A methionine in a loop, with an arginine beside it and another two residues away, marked the site examined here. The target was a PDZ domain-containing protein from Archelosauria, and the binder was an 84-residue minibinder with three helices.

Target sequence: LVYNIISYSKVTDDSQLQEVDICIPHADVTSNLTLIEAAGQICVSYWKGPYRLGCIFHHGDHIVAVNDLRTQSIDEVSLFVSRSMRKEVKLTVRRIPDSDIFHIKGCSCS

Starting binder sequence: NSKEEKKKLEDEYDELLMQASKLRNKGVISEEIESKWKAIFSNIDDKYEMKDEKQKIKMMKKIVKDMKKLVKMMKKALEKLENQ

Here is the predicted structure of the unmutated complex.
Amino acid sequence: LVYNIISYSKVTDDSQLQEVDICIPHADVTSNLTLIEAAGQICVSYWKGPYRLGCIFHHGDHIVAVNDLRTQSIDEVSLFVSRSMRKEVKLTVRRIPDSDIFHIKGCSCS
Amino acid sequence: NSKEEKKKLEDEYDELLMQASKLRNKGVISEEIESKWKAIFSNIDDKYEMKDEKQKIKMMKKIVKDMKKLVKMMKKALEKLENQ
């Protein structure tokens, strides 16, 4: 079994950050993700889980799109997430390669 | 088929939501506009409670139709603001 995740086009275009798409059930994203706006970026400040979704965020992740709609403010992210008509919400984050995992409480990941 | 129809409605809704967001950011806000947004959001909540697939798709069509009307209303209101 081979898992190949390719984010190559975005990393080569910009400051060595990679873009990662994360799909989260609508209820889980609205209940468990906390964002903060800092230095013009919409950053993940807290990810509670649930445990079944795992530690899907890294420290330093910042959101650039919701359901492929590019976002410029935390209010836009909040609106597009909360008022999505989709069963799962897709978040596109920019991530520093090899950044630290944002661990949820009680996780078994290293 | 119904999977493809749902995707088209979801894509269309997202585009309309983006347009409405941009219009709101330009100051296109009124009691009538807010009331129509609230009604649409209530119908989205109702859609998530529906178990019948045909009923859900029918509601999704209504939501998209109402969003089209809302965006059209907001665009007309913006024209008025810019023509003062």
């Amino acid at each position: 079994l081979v898992y190949n995740i390719i984010s190559y086009s975005k990393v080569t275009d910009d400051s060595q950050l990679q873009e990662v798409d994360i799909c989260i059930p609508h209820a889980d994203v609205t209940s468990n993700l906390t964002l903060i706006e800092a230095a013009g970026q919409i950053c993940v400040s807290y990810w509670k889980g649930p445990y079944r979704l795992g530690c899907i965020f890294h420290h330093g992740d910042h959101i650039v799109a919701v359901n492929d709609l590019r976002t410029q403010s935390i209010d836009e992210v909040s609106l597009f997430v909360s008022r999505s008509m989709r069963k799962e919400v897709k978040l596109t984050v920019r991530r520093i390669p090899d950044s630290d995992i944002f661990h949820i409480k009680g996780c078994s990941c290293s | 088929n119904s999977k493809e129809e749902k995707k088209k409605l979801e894509d269309e809704y997202d585009e309309l939501l983006m347009q409405a967001s941009k219009l709101r950011n330009k100051g296109v806000i009124s009691e009538e506009i807010e009331s129509k947004w609230k009604a649409i959001f209530s119908n989205i909540d109702d859609k998530y409670e529906m178990k019948d697939e045909k009923q859900k798709i029918k509601m999704m069509k209504k939501i998209v139709k109402d969003m089209k009307k809302l965006v059209k209303m907001m665009k007309k209101a913006l024209e008025k603001l810019e023509n003062q």

Every structure was computed, and every verdict on binding came from a prediction rather than a measurement. Each step made replacements in the reference, meaning the best binder up to that point.

The first step was Leu9Phe/Asp14Glu/Leu17Ile/Ile63Ala. Leu9 had grazed target Met85 and Ile63 had rested against it, Asp14 had met target Leu69 and Arg86, and Leu17 had covered target Leu79 and Phe80. After these replacements, the binder showed a large predicted loss in affinity. No reliable pose emerged, so the fault could not be assigned to any one of them.

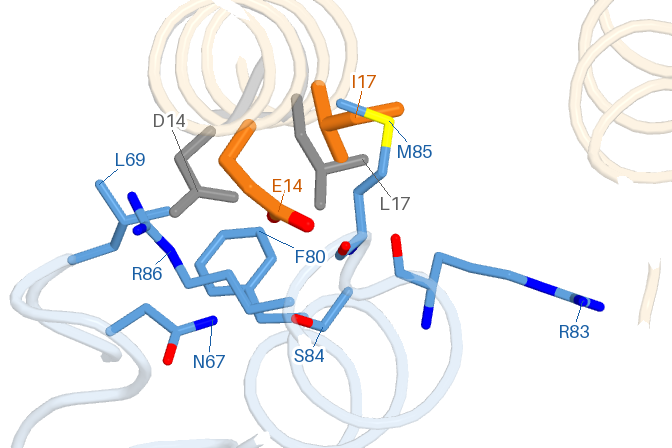
Asp14Glu and Leu17Ile overlaid on the earlier pose near target Leu69, Phe80 and Arg86, with old side chains gray, new ones orange and target residues blue. In every panel, a dashed line is a polar contact in that particular model; a bond that most other predictions lack is treated as absent in the text.

Tyr48Leu, in the second helix, replaced a residue that touched target His26 and Met85 and hydrogen-bonded to the backbone of Ser84 and Arg86. Here, predicted binding stayed about where it was. Leucine lay against target His26 and Lys87 without those hydrogen bonds, suggesting that they were dispensable.

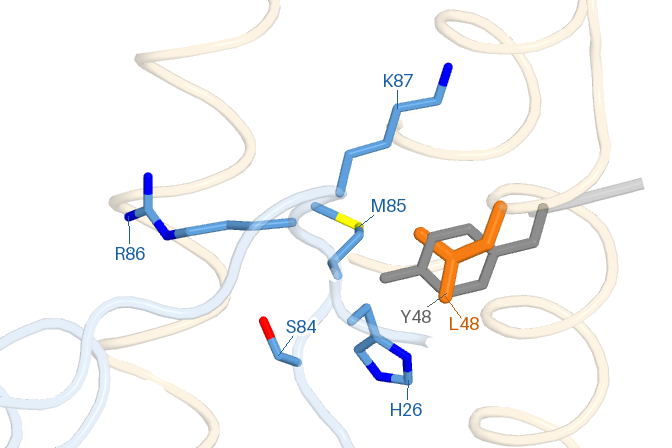
Tyr48Leu beside target His26, Met85 and Lys87.

Tyr13Arg altered a first-helix residue that leaned on target Met85 and hydrogen-bonded to the backbone of Arg83. The predicted change in binding was a steep decrease. The complex could not be modelled with confidence, but a positive charge so near target Arg83 and Arg86 may have been repelled.

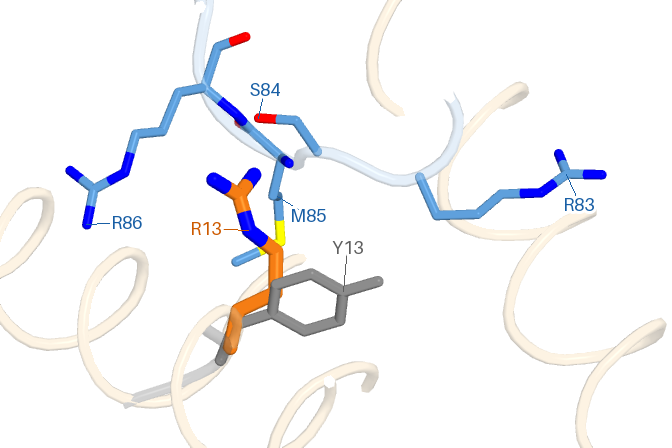
Tyr13Arg overlaid on the earlier pose near target Arg83, Met85 and Arg86.

Further along that helix, Asn25Arg replaced a side chain that only brushed target Glu76. This replacement favored predicted binding, and the variant became the reference. Arginine lay along target Gln72 and formed a salt bridge with Glu76, while binder Asp45 gained one with target Arg83. The longer, positive side chain probably reached an acidic partner that asparagine could hardly use.

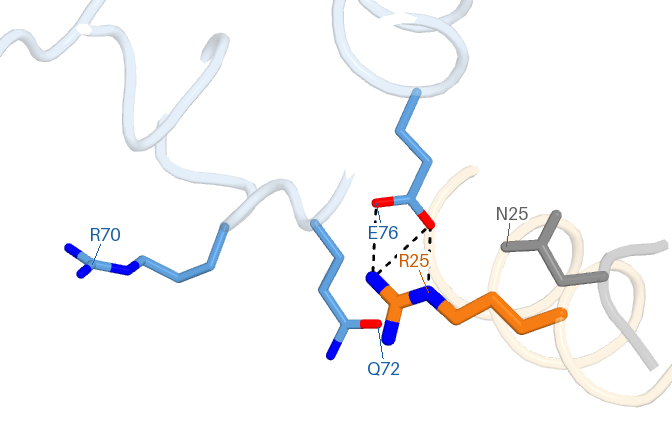
Asn25Arg with target Arg70, Gln72 and Glu76.

Ser21Ala removed a hydroxyl from a residue that now hydrogen-bonded to target Glu76 and sat against Phe80. The variant's computed affinity roughly matched the reference. Alanine kept the contact with target Phe80, so a small side chain seemed sufficient even without the hydrogen bond.

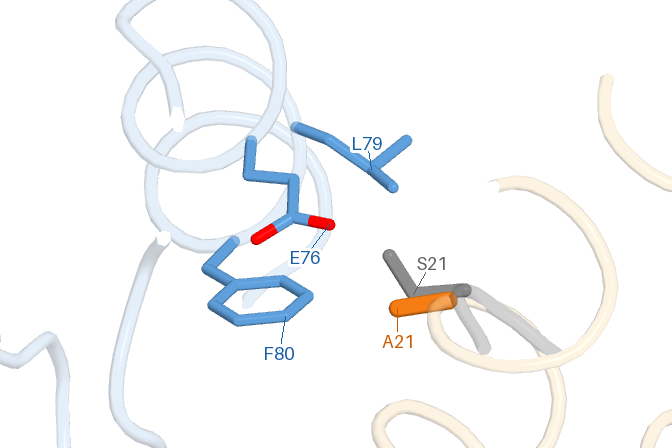
Ser21Ala near target Glu76, Leu79 and Phe80.

Leu17Met changed the leucine spanning target Leu79 and Phe80. Afterward, the binder showed a predicted loss in affinity. Methionine retained only target Phe80, and its flexible, unbranched chain probably fitted this nonpolar patch less snugly.

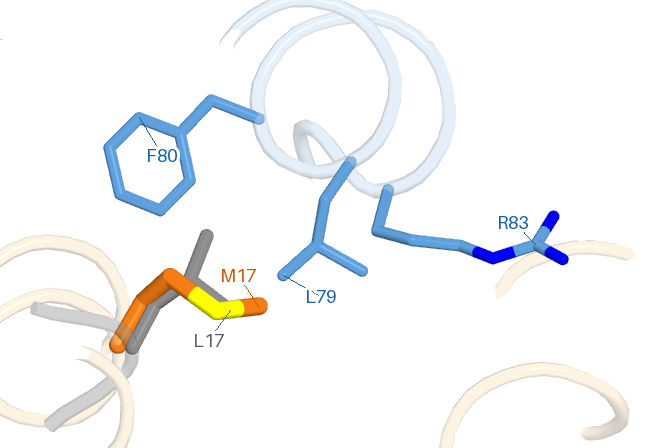
Leu17Met near target Leu79, Phe80 and Arg83.

Next came Met18Ile/Trp37Phe/Phe41Asp/Tyr48Met. On the target, Met18 had touched Leu69 and Phe80, Trp37 had touched Leu79, Phe41 had touched Leu79 and Arg83, and Tyr48 had met His26 and the Met85 loop. With this set, predicted binding got much worse. Ile18 traded target Leu69 for Glu76, Phe37 and Asp41 left target Leu79 for Arg83, and Met48 lacked tyrosine's backbone hydrogen bonds. Asp41 gained a salt bridge, but the lost nonpolar packing may have outweighed it.

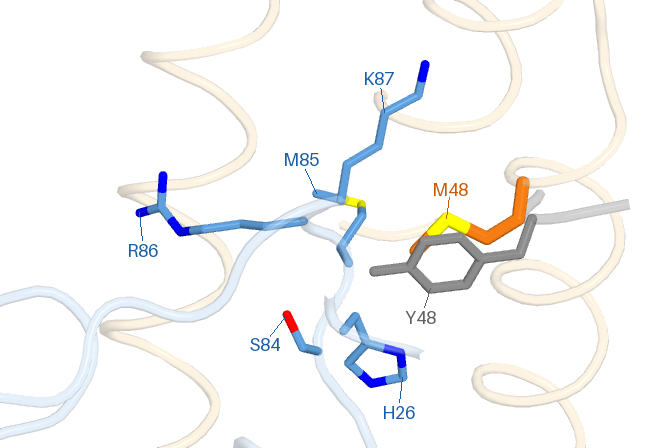
Tyr48Met near target His26, Met85 and Arg86.

Leu17Phe/Met18Phe/Trp37Phe/Ile44Trp placed aromatic rings at four positions. The first three original residues had together covered target Leu69, Leu79 and Phe80, while Ile44 had touched target Met85. The expected effect on binding was a large decrease. There was no trustworthy pose to inspect, although crowding by the added bulk was plausible.

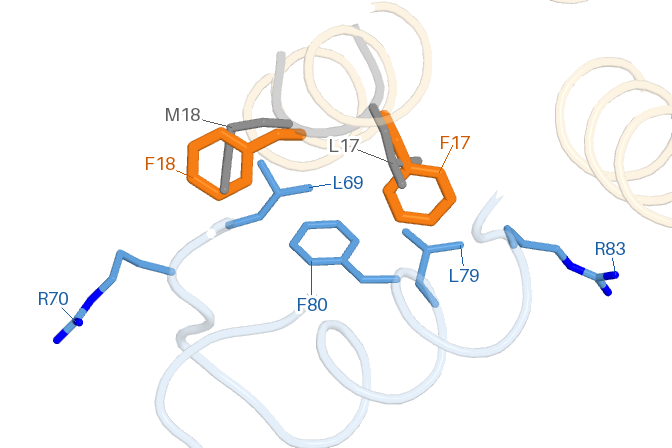
Leu17Phe and Met18Phe overlaid on the earlier pose near target Leu69, Leu79 and Phe80.

In Tyr13Gly/Trp37Leu/Phe41Glu/Lys47Gln, the outgoing Tyr13 had contacted target Arg83 and Met85, both Trp37 and Phe41 had rested on target Leu79, with Phe41 also meeting Arg83, and Lys47 had hydrogen-bonded to the backbone of target Met85. The combination favored predicted binding and became the reference. Leu37 touched target Leu79 and made a backbone hydrogen bond to Arg83, Glu41 formed a salt bridge with that arginine, and Gln47 preserved the bond to target Met85.

A more negative binder surface probably suited this arginine-rich region, though no single replacement could take the credit. Gly13 scarcely reached the target, which suggested that the earlier trouble with Tyr13Arg came from adding arginine more than from losing tyrosine.

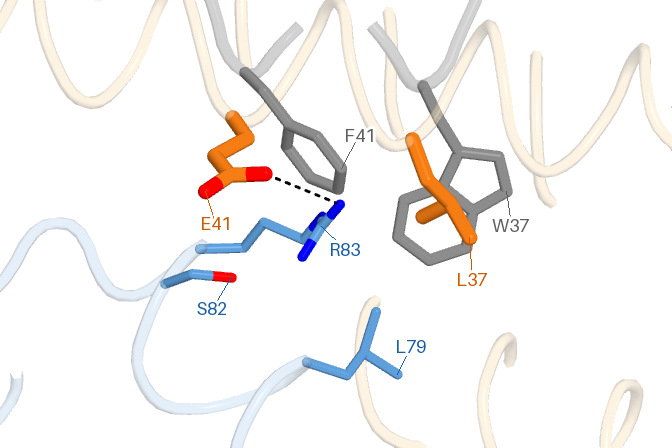
Phe41Glu and Trp37Leu with target Leu79, Ser82 and Arg83.

Glu10Asp/Leu17Phe/Met18Gly/Glu41Val followed. Glu10 and Glu41 had formed salt bridges with target Arg86 and Arg83, respectively, while Leu17 and Met18 had shared target Phe80. This variant's predicted affinity fell far below the reference. No dependable pose was found, but disturbing the nonpolar pair while removing a charge partner could have cost too much at once.

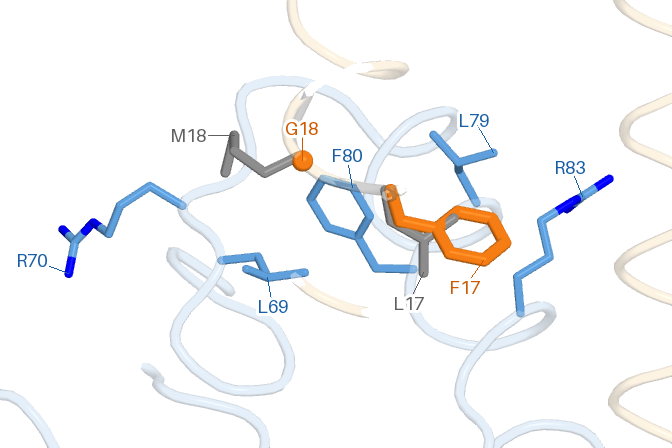
Leu17Phe and Met18Gly overlaid on the earlier pose near target Leu69, Phe80 and Arg83.

Gln47Trp replaced the glutamine bonded to the backbone of target Met85. After the replacement, the binder showed about the same predicted affinity as the reference. Tryptophan lay against that methionine, apparently exchanging a hydrogen bond for packing of similar value.

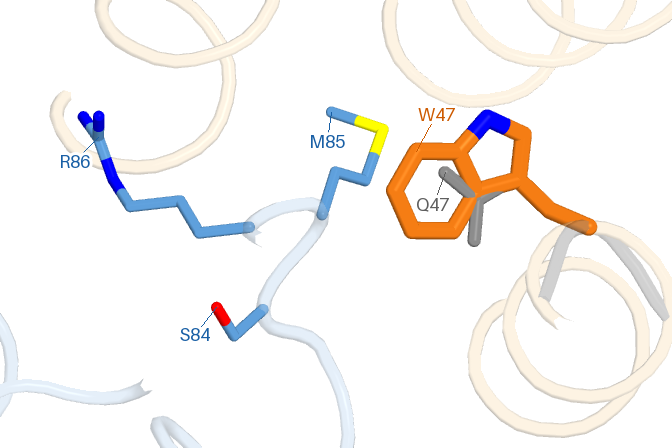
Gln47Trp beside target Ser84, Met85 and Arg86.

Glu10Gln neutralized a residue that touched target Met85 and paired with Arg86. When it came to this replacement, computed binding was essentially unchanged. Glutamine kept both contacts and swapped the salt bridge for a hydrogen bond to the backbone of target Met85. Binder Asp11 and Asp14 still paired with target Arg86, perhaps making a third acid unnecessary.

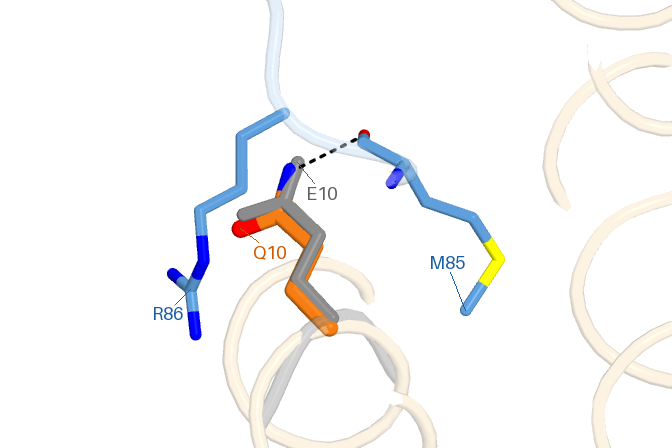
Glu10Gln with target Met85 and Arg86.

Leu37Trp restored the original residue where leucine had contacted target Leu79 and Arg83. The predicted change in binding was negligible. Tryptophan touched only target Arg83, while binder Arg24 took up target Leu79 and binder Glu34 paired with target Arg83, possibly compensating. Leucine alone was therefore unlikely to explain the earlier gain.

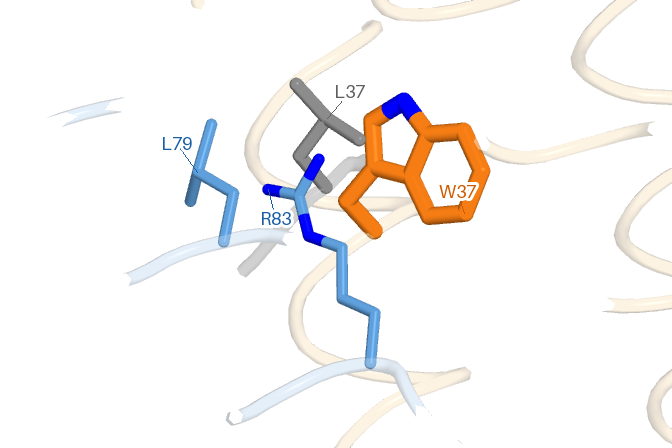
Leu37Trp near target Leu79 and Arg83.

Glu10Ala/Glu41Gln/Met60Gly/Ile63Leu removed the acids paired with target Arg86 and Arg83 and changed two third-helix residues lying against target Met85. Together they had a neutral influence on predicted binding. Ala10 still touched target Arg86, Gln41 hydrogen-bonded to target Arg83, and Leu63 stayed on target Met85, which Gly60 hardly reached. A neutral hydrogen-bonding partner at position 41 thus seemed adequate in this setting.

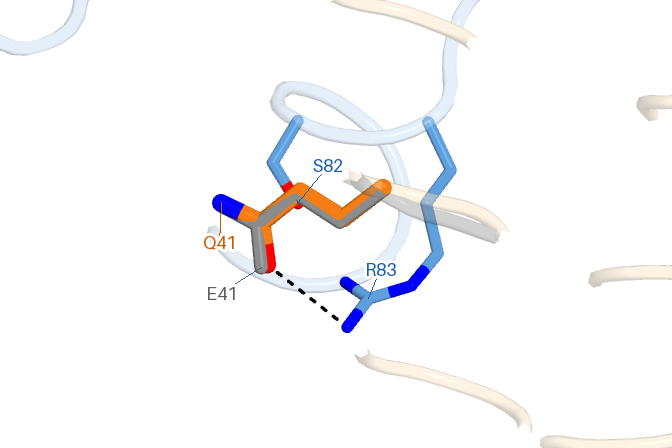
Glu41Gln with target Ser82 and Arg83.

Leu17Gln put a polar group where leucine now lay against target Phe80 and Arg83. The variant's expected affinity decreased relative to the reference. Glutamine kept both neighbors and added a hydrogen bond to the backbone of target Arg83, but binder Leu37 lost its contact with target Leu79. As with methionine, giving up leucine's compact, nonpolar shape appeared costly.

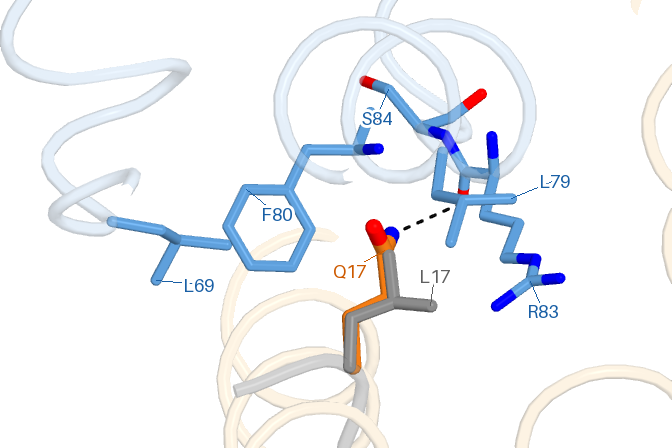
Leu17Gln among target Leu79, Phe80 and Arg83.

In Leu9Ile/Glu10Asp/Arg25Ser/Ile40Leu, the outgoing Leu9 and Ile40 had only skimmed target Met85 and Arg83, respectively. Glu10 had contacted target Met85 and Arg86, and Arg25 had engaged target Gln72, Glu76 and the backbone of Arg70. After these replacements, the binder showed a predicted loss in affinity. Ile9 settled against target Met85, Asp10 kept the salt bridge and Leu40 remained peripheral, but Ser25 made no lasting contact. Losing the arginine was the likeliest cause, given its earlier benefit on its own.

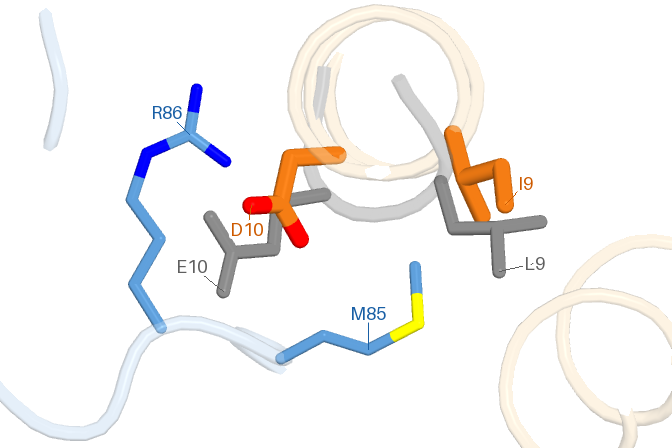
Glu10Asp and Leu9Ile near target Met85 and Arg86.

The best design overall carried Asn25Arg together with Tyr13Gly/Trp37Leu/Phe41Glu/Lys47Gln. Its interface was modelled with confidence, and it was predicted to bind far better than the starting design.

Final binder sequence: NSKEEKKKLEDEGDELLMQASKLRRKGVISEEIESKLKAIESNIDDQYEMKDEKQKIKMMKKIVKDMKKLVKMMKKALEKLENQ

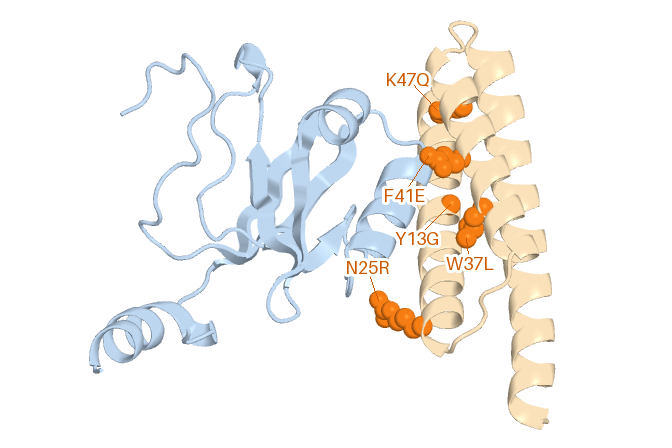
The whole final complex, with the target pale blue, the binder pale orange and the side chains that differ from the start as orange spheres.

For this target, the predictions favored leucine at binder position 17 against target Phe80, and arginine at 25 reaching target Gln72 and Glu76. Binder Met18 and a small residue at 21 completed the cover of Phe80, although Met18 was never varied alone. Target Arg86 was met by acids at binder positions 11 and 14, and target Arg83 by glutamate or glutamine at 41. Nonpolar side chains from the second and third helices surrounded target Met85, with latitude at binder positions 47, 48, 60 and 63, as there also was at 10 and 37. The predictions argued against arginine at 13, methionine or glutamine at 17, and sets of replacements that reshaped 17 and 18 together.